Q: What is the target, and where does the binder sit?

A: It is CheY, or a CheY-like receiver domain, from Sphingobacteriaceae. The site centres on a helix bearing both hydrophobic and charged side chains. All structures and binding effects here are computed, not measured.

Q: The target sequence is: MLLEKLNTVLCVNDNEITLFILKRTISKANFAEQIVEKKDGNEAFRYCQQLVDKGEYLNGNYPKVIFLDLQMPVLDGWEFMDQFTTRIWPFFKETKIVITSQSVDQSDILRAEKYPFVIDFLKHPISVNYLLQLHGALMKEYNLHNCPE

The starting design, an 82-residue minibinder, is: QNAEDIEELIKRLKKLLKYLKGNDDKKFKELKKQIRVMIKELEKLKSRKSFSEKDKEKKKELAEKADKLIDKVIDRIQEEAQ

Computed backbone of the complex, before any changes:
């Protein structure tokens, strides 16, 4: 095993085939031990809120990466990020969000940059190579700060 | 693993075919043809009213071929997106 897997990632997308492609890509990259899937922003938010309510964040048991689609029923990706900012992110301090979309619009890019936890805005599908590069960057960040002294 | 597995594979292949068409990309012409052929074979097997042990083995083999085709298409989608 050359690279350490992330414990959990969260994939939020209402399109079944997009989720299927993403899950297979994550598995091929050995990116994560567990993949949690949610089909809309409300289900994703409730999952995160339960982890906060149960104190799971104190043990580091929360998604370190969220792959988030913007256009979803019930609660879209923008609405999810607004709720995440105020209610979840103070507890999920290491979480990064990668926005994935059918298209990359300049106005959406500028809007996404206002969320401090968003680290990328990409077109579907993301590649195995991207995940390998992202994993390396995250492990470098963790090694700099993860000192059990 | 049974008729439900075949039905699910057909659904995924049809959605994948729609995904490839919706991107307005001619690069996938041969893969779309292979997807259509696979859907026809799966639908033919699904339409059988009884499943002998031979039918169960054919179902397993065809499901494995369909799964490989799905991976091949996903790999190509990712390759072309780079």
């Amino acid at each position: 095993m050359l690279l350490e897997k992330l414990n959990t990632v969260l994939c939020v997308n209402d399109n079944e085939i997009t989720l299927f492609i993403l899950k297979r890509t994550i598995s091929k990259a050995n990116f994560a031990e567990q993949i949690v899937e949610k089909k809309d922003g409300n289900e994703a938010f409730r999952y995160c809120q339960q982890l906060v309510d149960k104190g799971e964040y104190l043990n580091g048991n929360y998604p370190k990466v969220i792959f988030l689609d913007l256009q979803m029923p019930v609660l879209d990706g923008w609405e999810f990020m607004d709720q995440f900012t105020t209610r979840i992110w103070p507890f999920f301090k290491e979480t990064k969000i990668v926005i994935t979309s059918q298209s990359v619009d300049q106005s959406d890019i500028l809007r996404a940059e206002k969320y401090p936890f968003v680290i990328d805005f990409l077109k579907h599908p993301i590649s195995v190579n991207y995940l390998l590069q992202l994993h390396g960057a995250l492990m470098k960040e963790y090694n700099l700060h993860n000192c059990p002294e | 693993q049974n008729a439900e597995d075949i039905e699910e594979l057909i659904k995924r292949l049809k959605k994948l075919l729609k995904y490839l068409k919706g991107n307005d990309d001619k690069k996938f012409k041969e893969l779309k043809k292979q997807i259509r052929v696979m859907i026809k074979e799966l639908e033919k097997l699904k339409s059988r009213k009884s499943f002998s042990e031979k039918d169960k083995e054919k179902k397993k083999e065809l499901a494995e071929k369909a799964d490989k085709l799905i991976d091949k298409v996903i790999d190509r989608i990712q390759e072309e997106a780079q």

What happens in the first round, with binder substitutions Y19K, K27V and D75E?

A: The predicted effect is negative, so the start remains the working design. Originally, Y19 on helix 1 grazes target H124 and P125, K27 on helix 2 has no lasting contact, and D75 on helix 3 forms a salt bridge with target K28. The variant cannot be placed reliably, and no single substitution can be blamed.

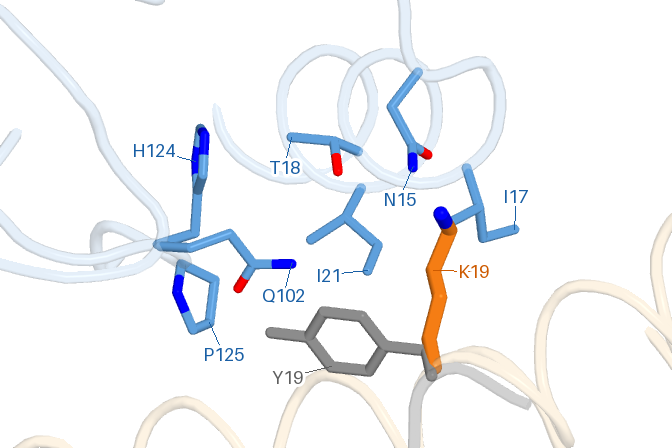
Y19K near target I17, H124 and P125, with the old side chain gray, the new one orange and target residues blue. Each close-up shows one of several predicted models, with close polar atoms joined by dashes; the text goes by what most predictions agree on, which may be fewer bonds.

Q: What about L16V on helix 1, with D71E and I77V on helix 3?

A: This variant underperforms in silico and is dropped. In the working design, L16 brushes target I17, D71 pairs with target R24, and I77 rests on target P125. These conservative substitutions alter side-chain length, which may spoil the fit, but the new pose is uncertain.

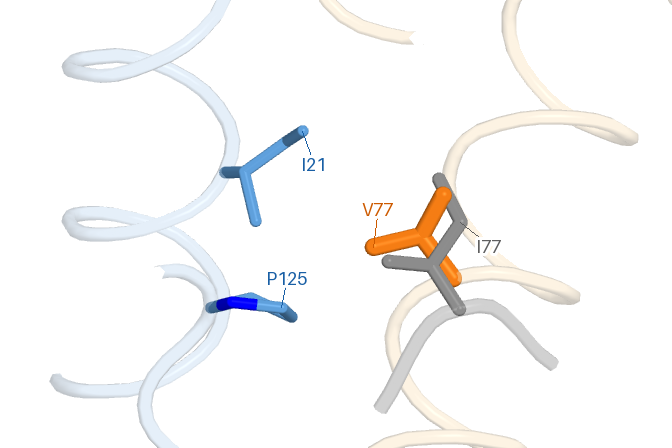
I77V beside target I21 and P125.

Q: And K15W, on helix 1?

A: It is predicted to boost binding and is kept. Lysine forms a salt bridge with target E16 and touches I17; tryptophan lies against target E16, I17 and F20. Its broad ring probably buries enough surface to outweigh the lost charge pair. Binder L16 also gains contact with target I21, and binder Q78 with target S127.

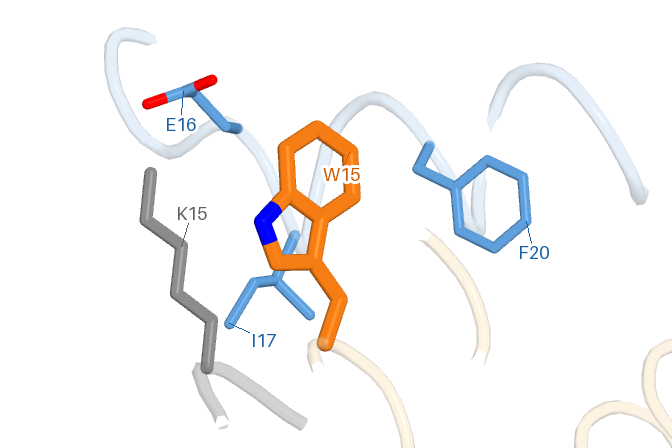
K15W with target E16, I17 and F20.

Q: What does Q1S do at the binder's tip?

A: The prediction is essentially unchanged, so Q1 stays. Neither side chain steadily touches the target. Binder Q78 loses its contact with target S127, apparently at little cost.

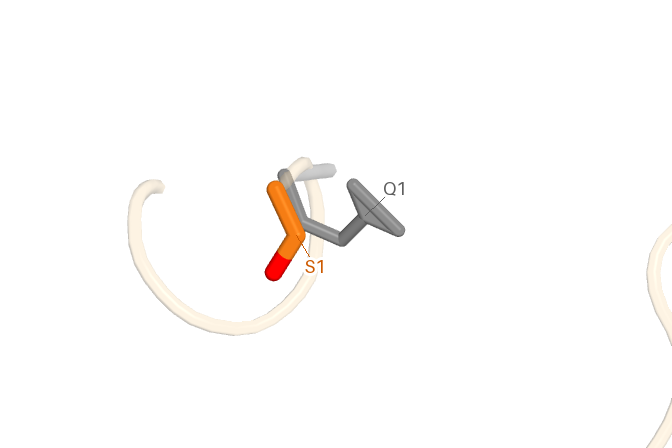
Q1S, with no target residue close enough to draw.

Q: How does Y19F fare?

A: It is predicted to bind more weakly, and tyrosine stays. Y19 now lies against target I17 and I21, whereas phenylalanine keeps only I17. The hydroxyl may help position the ring across both.

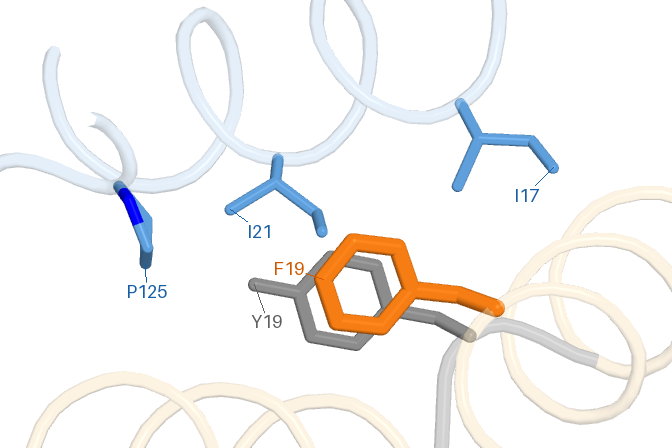
Y19F near target I17, I21 and P125.

Q: What about D71W?

A: The calculation strongly disfavors it. Aspartate forms a salt bridge with target R24, and the tryptophan variant has no dependable pose. Lost charge, added bulk or both could be responsible.

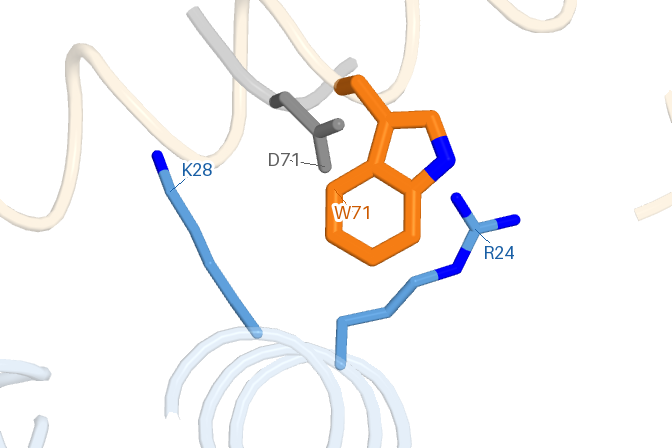
D71W beside target R24 and K28.

Q: And I74Y, on helix 3?

A: It is predicted to diminish binding sharply. Isoleucine nestles against target I21 and R24, where a larger ring with a polar tip may not fit. The variant's placement is too uncertain to confirm that.

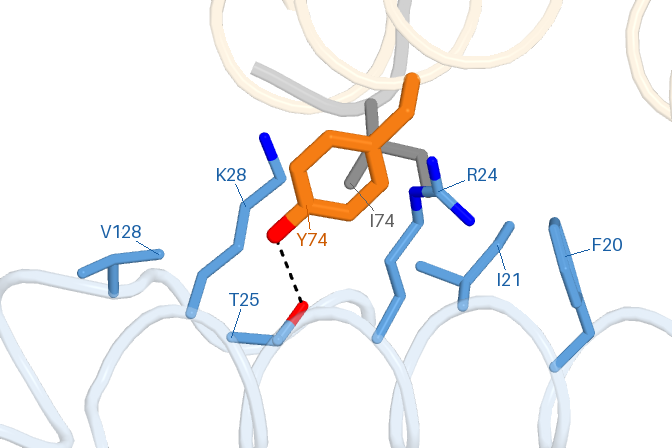
I74Y among target F20, I21, R24 and T25.

Q: What comes of R12F, L16P and Y19P together?

A: The predicted effect is strongly negative, with no reliable pose. The original residues cover the target's hydrophobic patch: R12 touches F20, L16 touches F20 and I21, and Y19 touches I17 and I21. Two prolines plausibly disrupt helix 1, although their effect cannot be separated from that of R12F.

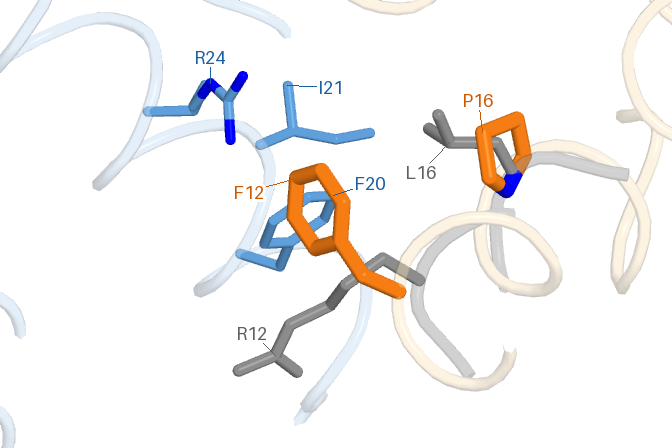
R12F and L16P near target F20, I21 and R24.

Q: How about K18L, I70V and I77D?

A: This set underperforms badly in silico. Beforehand, K18 on helix 1 meets target I17, while I70 and I77 on helix 3 meet target F20 and P125 respectively. Shortening one isoleucine and replacing another with a charge may erode hydrophobic packing, but the new contacts are unresolved.

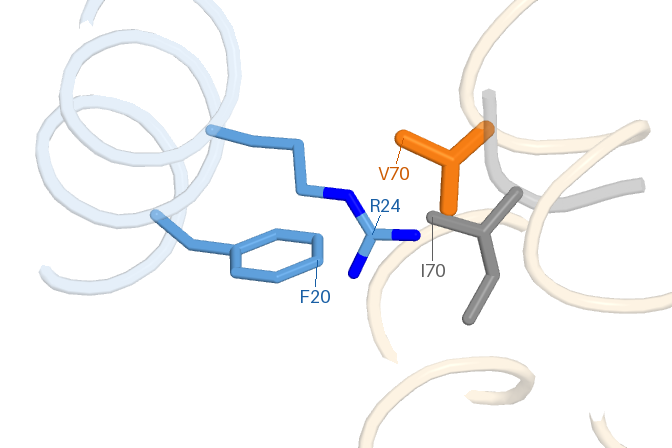
I70V beside target F20 and R24.

Q: And a round with W15F, D71Q and I77T?

A: The variant is predicted to bind far more weakly, so the working design still carries only K15W. It shrinks the ring covering target E16, I17 and F20, neutralizes a partner of target R24, and puts a smaller, polar residue by target P125. Any of these could matter, and no trustworthy pose emerges.

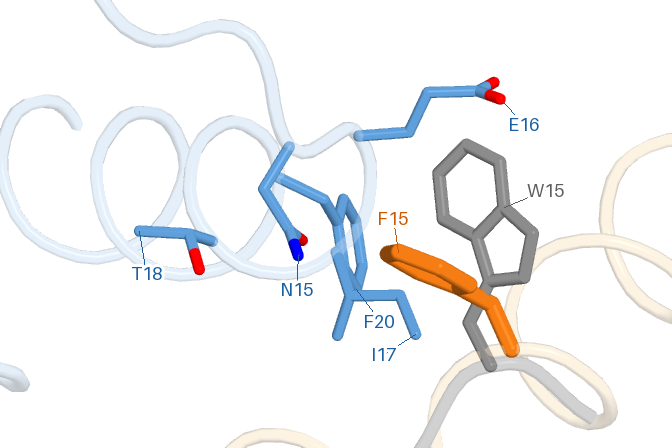
W15F with target E16, I17 and F20.

Q: What does the charge reversal R12D do on helix 1?

A: It is predicted to bind far more tightly and is carried forward. Aspartate keeps the contact with target F20 and adds a salt bridge to target R24, so the gain probably comes from offering that arginine an opposite charge.

The pose also shifts. Binder Y19 reaches target E16, binder D67 pairs with target K28, and binder I70 meets target R24. Meanwhile, binder L16 and Y19 leave target I21, and binder I74 leaves target R24.

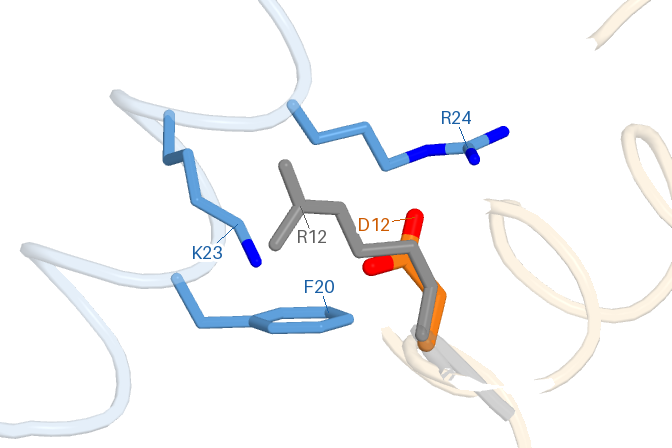
R12D near target F20, K23 and R24.

Q: What about K49P, in a binder loop?

A: The predicted effect is neutral, and it is not adopted. Neither residue makes a lasting target contact, and loops often tolerate proline better than helices do.

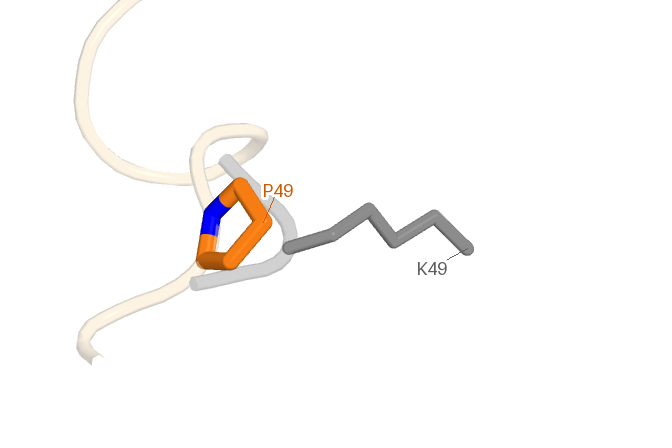
K49P, with no target residue near enough to show.

Q: And D12V?

A: It is heavily disfavored by the calculation. Valine touches target F20 and I21 in a different pose, but the salt bridge from this position to target R24 is gone. Extra hydrophobic contact seems a poor replacement for the charge pair.

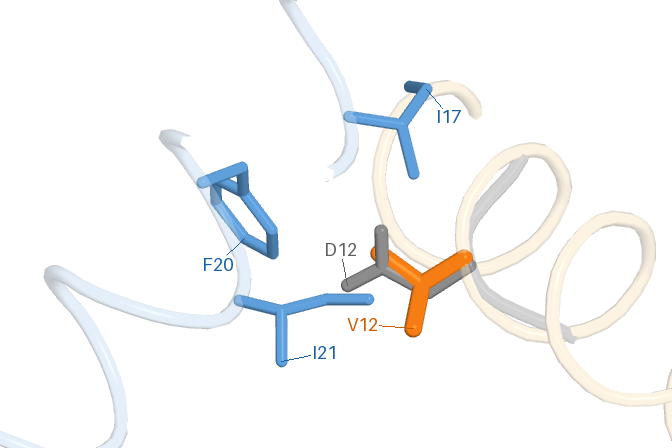
D12V with target I17, F20 and I21.

Q: How do D12Q, L16F and D67S fare together?

A: They are predicted to diminish binding greatly and are discarded. Glutamine keeps target F20 but loses the salt bridge to R24. Serine, on helix 3, hydrogen-bonds to target R24 but gives up salt bridges to both R24 and K28. Phenylalanine adds target I21 to its contact with F20.

The pose shifts and other contacts are traded: binder D75 pairs with target K28, for example, while binder I77 leaves target I17. Losing two acids is a plausible cause, though this round isolates neither.

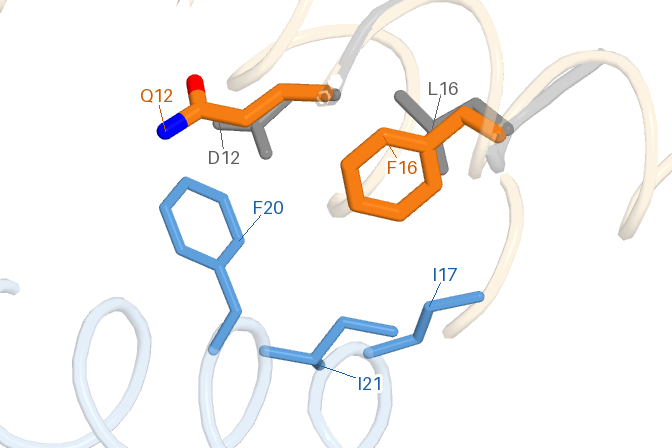
L16F and D12Q near target I17, F20 and I21.

Q: What about E8I and L9N on helix 1, with F51D in a loop?

A: The trio outperforms the working design in silico, and all three are kept. E8 hydrogen-bonds to target S27, whereas isoleucine lies against target S27 and K28. L9 has no steady partner, but asparagine hydrogen-bonds to target R24. Position 51 makes no lasting contact either way.

Binder D5 also gains a salt bridge to target K28, while binder D71 loses its bridge to target R24. The new helix 1 contacts may explain the gain, but no substitution can be credited alone.

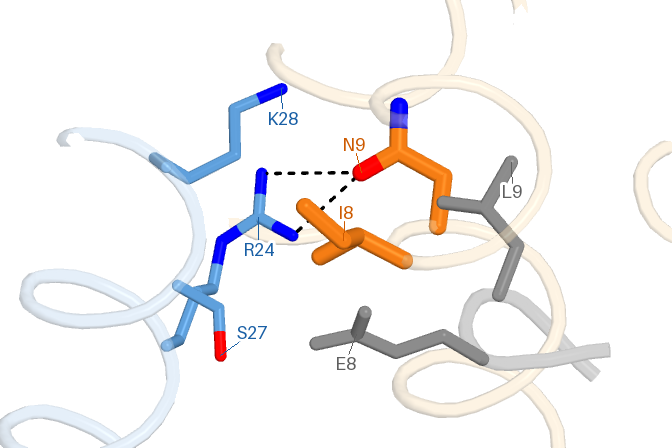
E8I and L9N beside target R24, S27 and K28.

Q: And I70W?

A: Its predicted effect is strongly negative, so isoleucine stays. I70 touches target R24; tryptophan also reaches target F20 and I21, but binder I74 loses its contact with F20. The large ring may crowd its neighbour, so touching more residues need not mean fitting better.

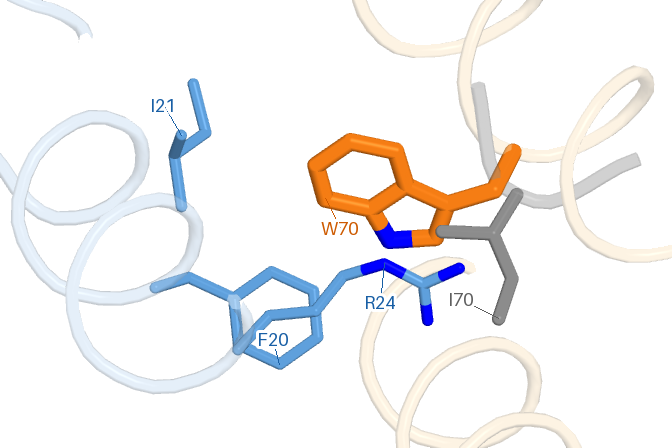
I70W among target F20, I21 and R24.

Q: Which design is best overall?

A: The one carrying E8I, L9N, R12D, K15W and F51D. It is predicted to bind far more tightly than the start, with a confidently modelled interface.

Its sequence is: QNAEDIEINIKDLKWLLKYLKGNDDKKFKELKKQIRVMIKELEKLKSRKSDSEKDKEKKKELAEKADKLIDKVIDRIQEEAQ

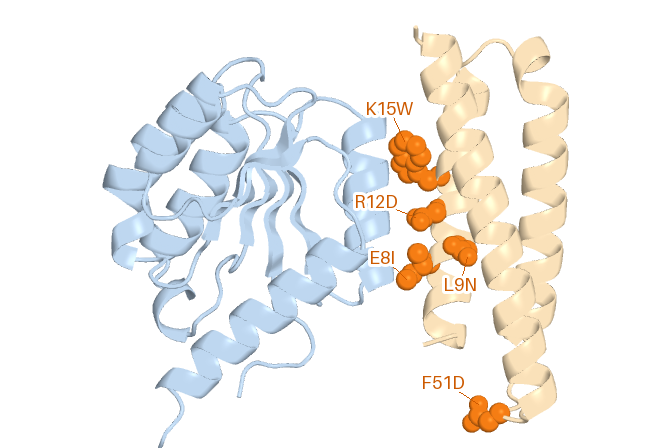
The whole final complex, with the target pale blue, the binder pale orange and side chains that differ from the start as orange spheres.

Q: What does this target want from a binder?

A: The predictions favor acids facing target R24 and K28. Binder D12 has the clearest support, joined by D67 and D5. Nearby, binder N9 supplies a hydrogen bond and I8 a nonpolar surface, though their support comes only from a combined change.

Over target E16, I17, F20 and I21, the predictions favor tryptophan at binder position 15 and tyrosine at 19, alongside aliphatic L16, I70, I74 and I77. They disfavor large aromatics at 70, 71 and 74, removing the hydroxyl at 19, and giving up the acid at 12. Prolines within helix 1 are probably also best avoided.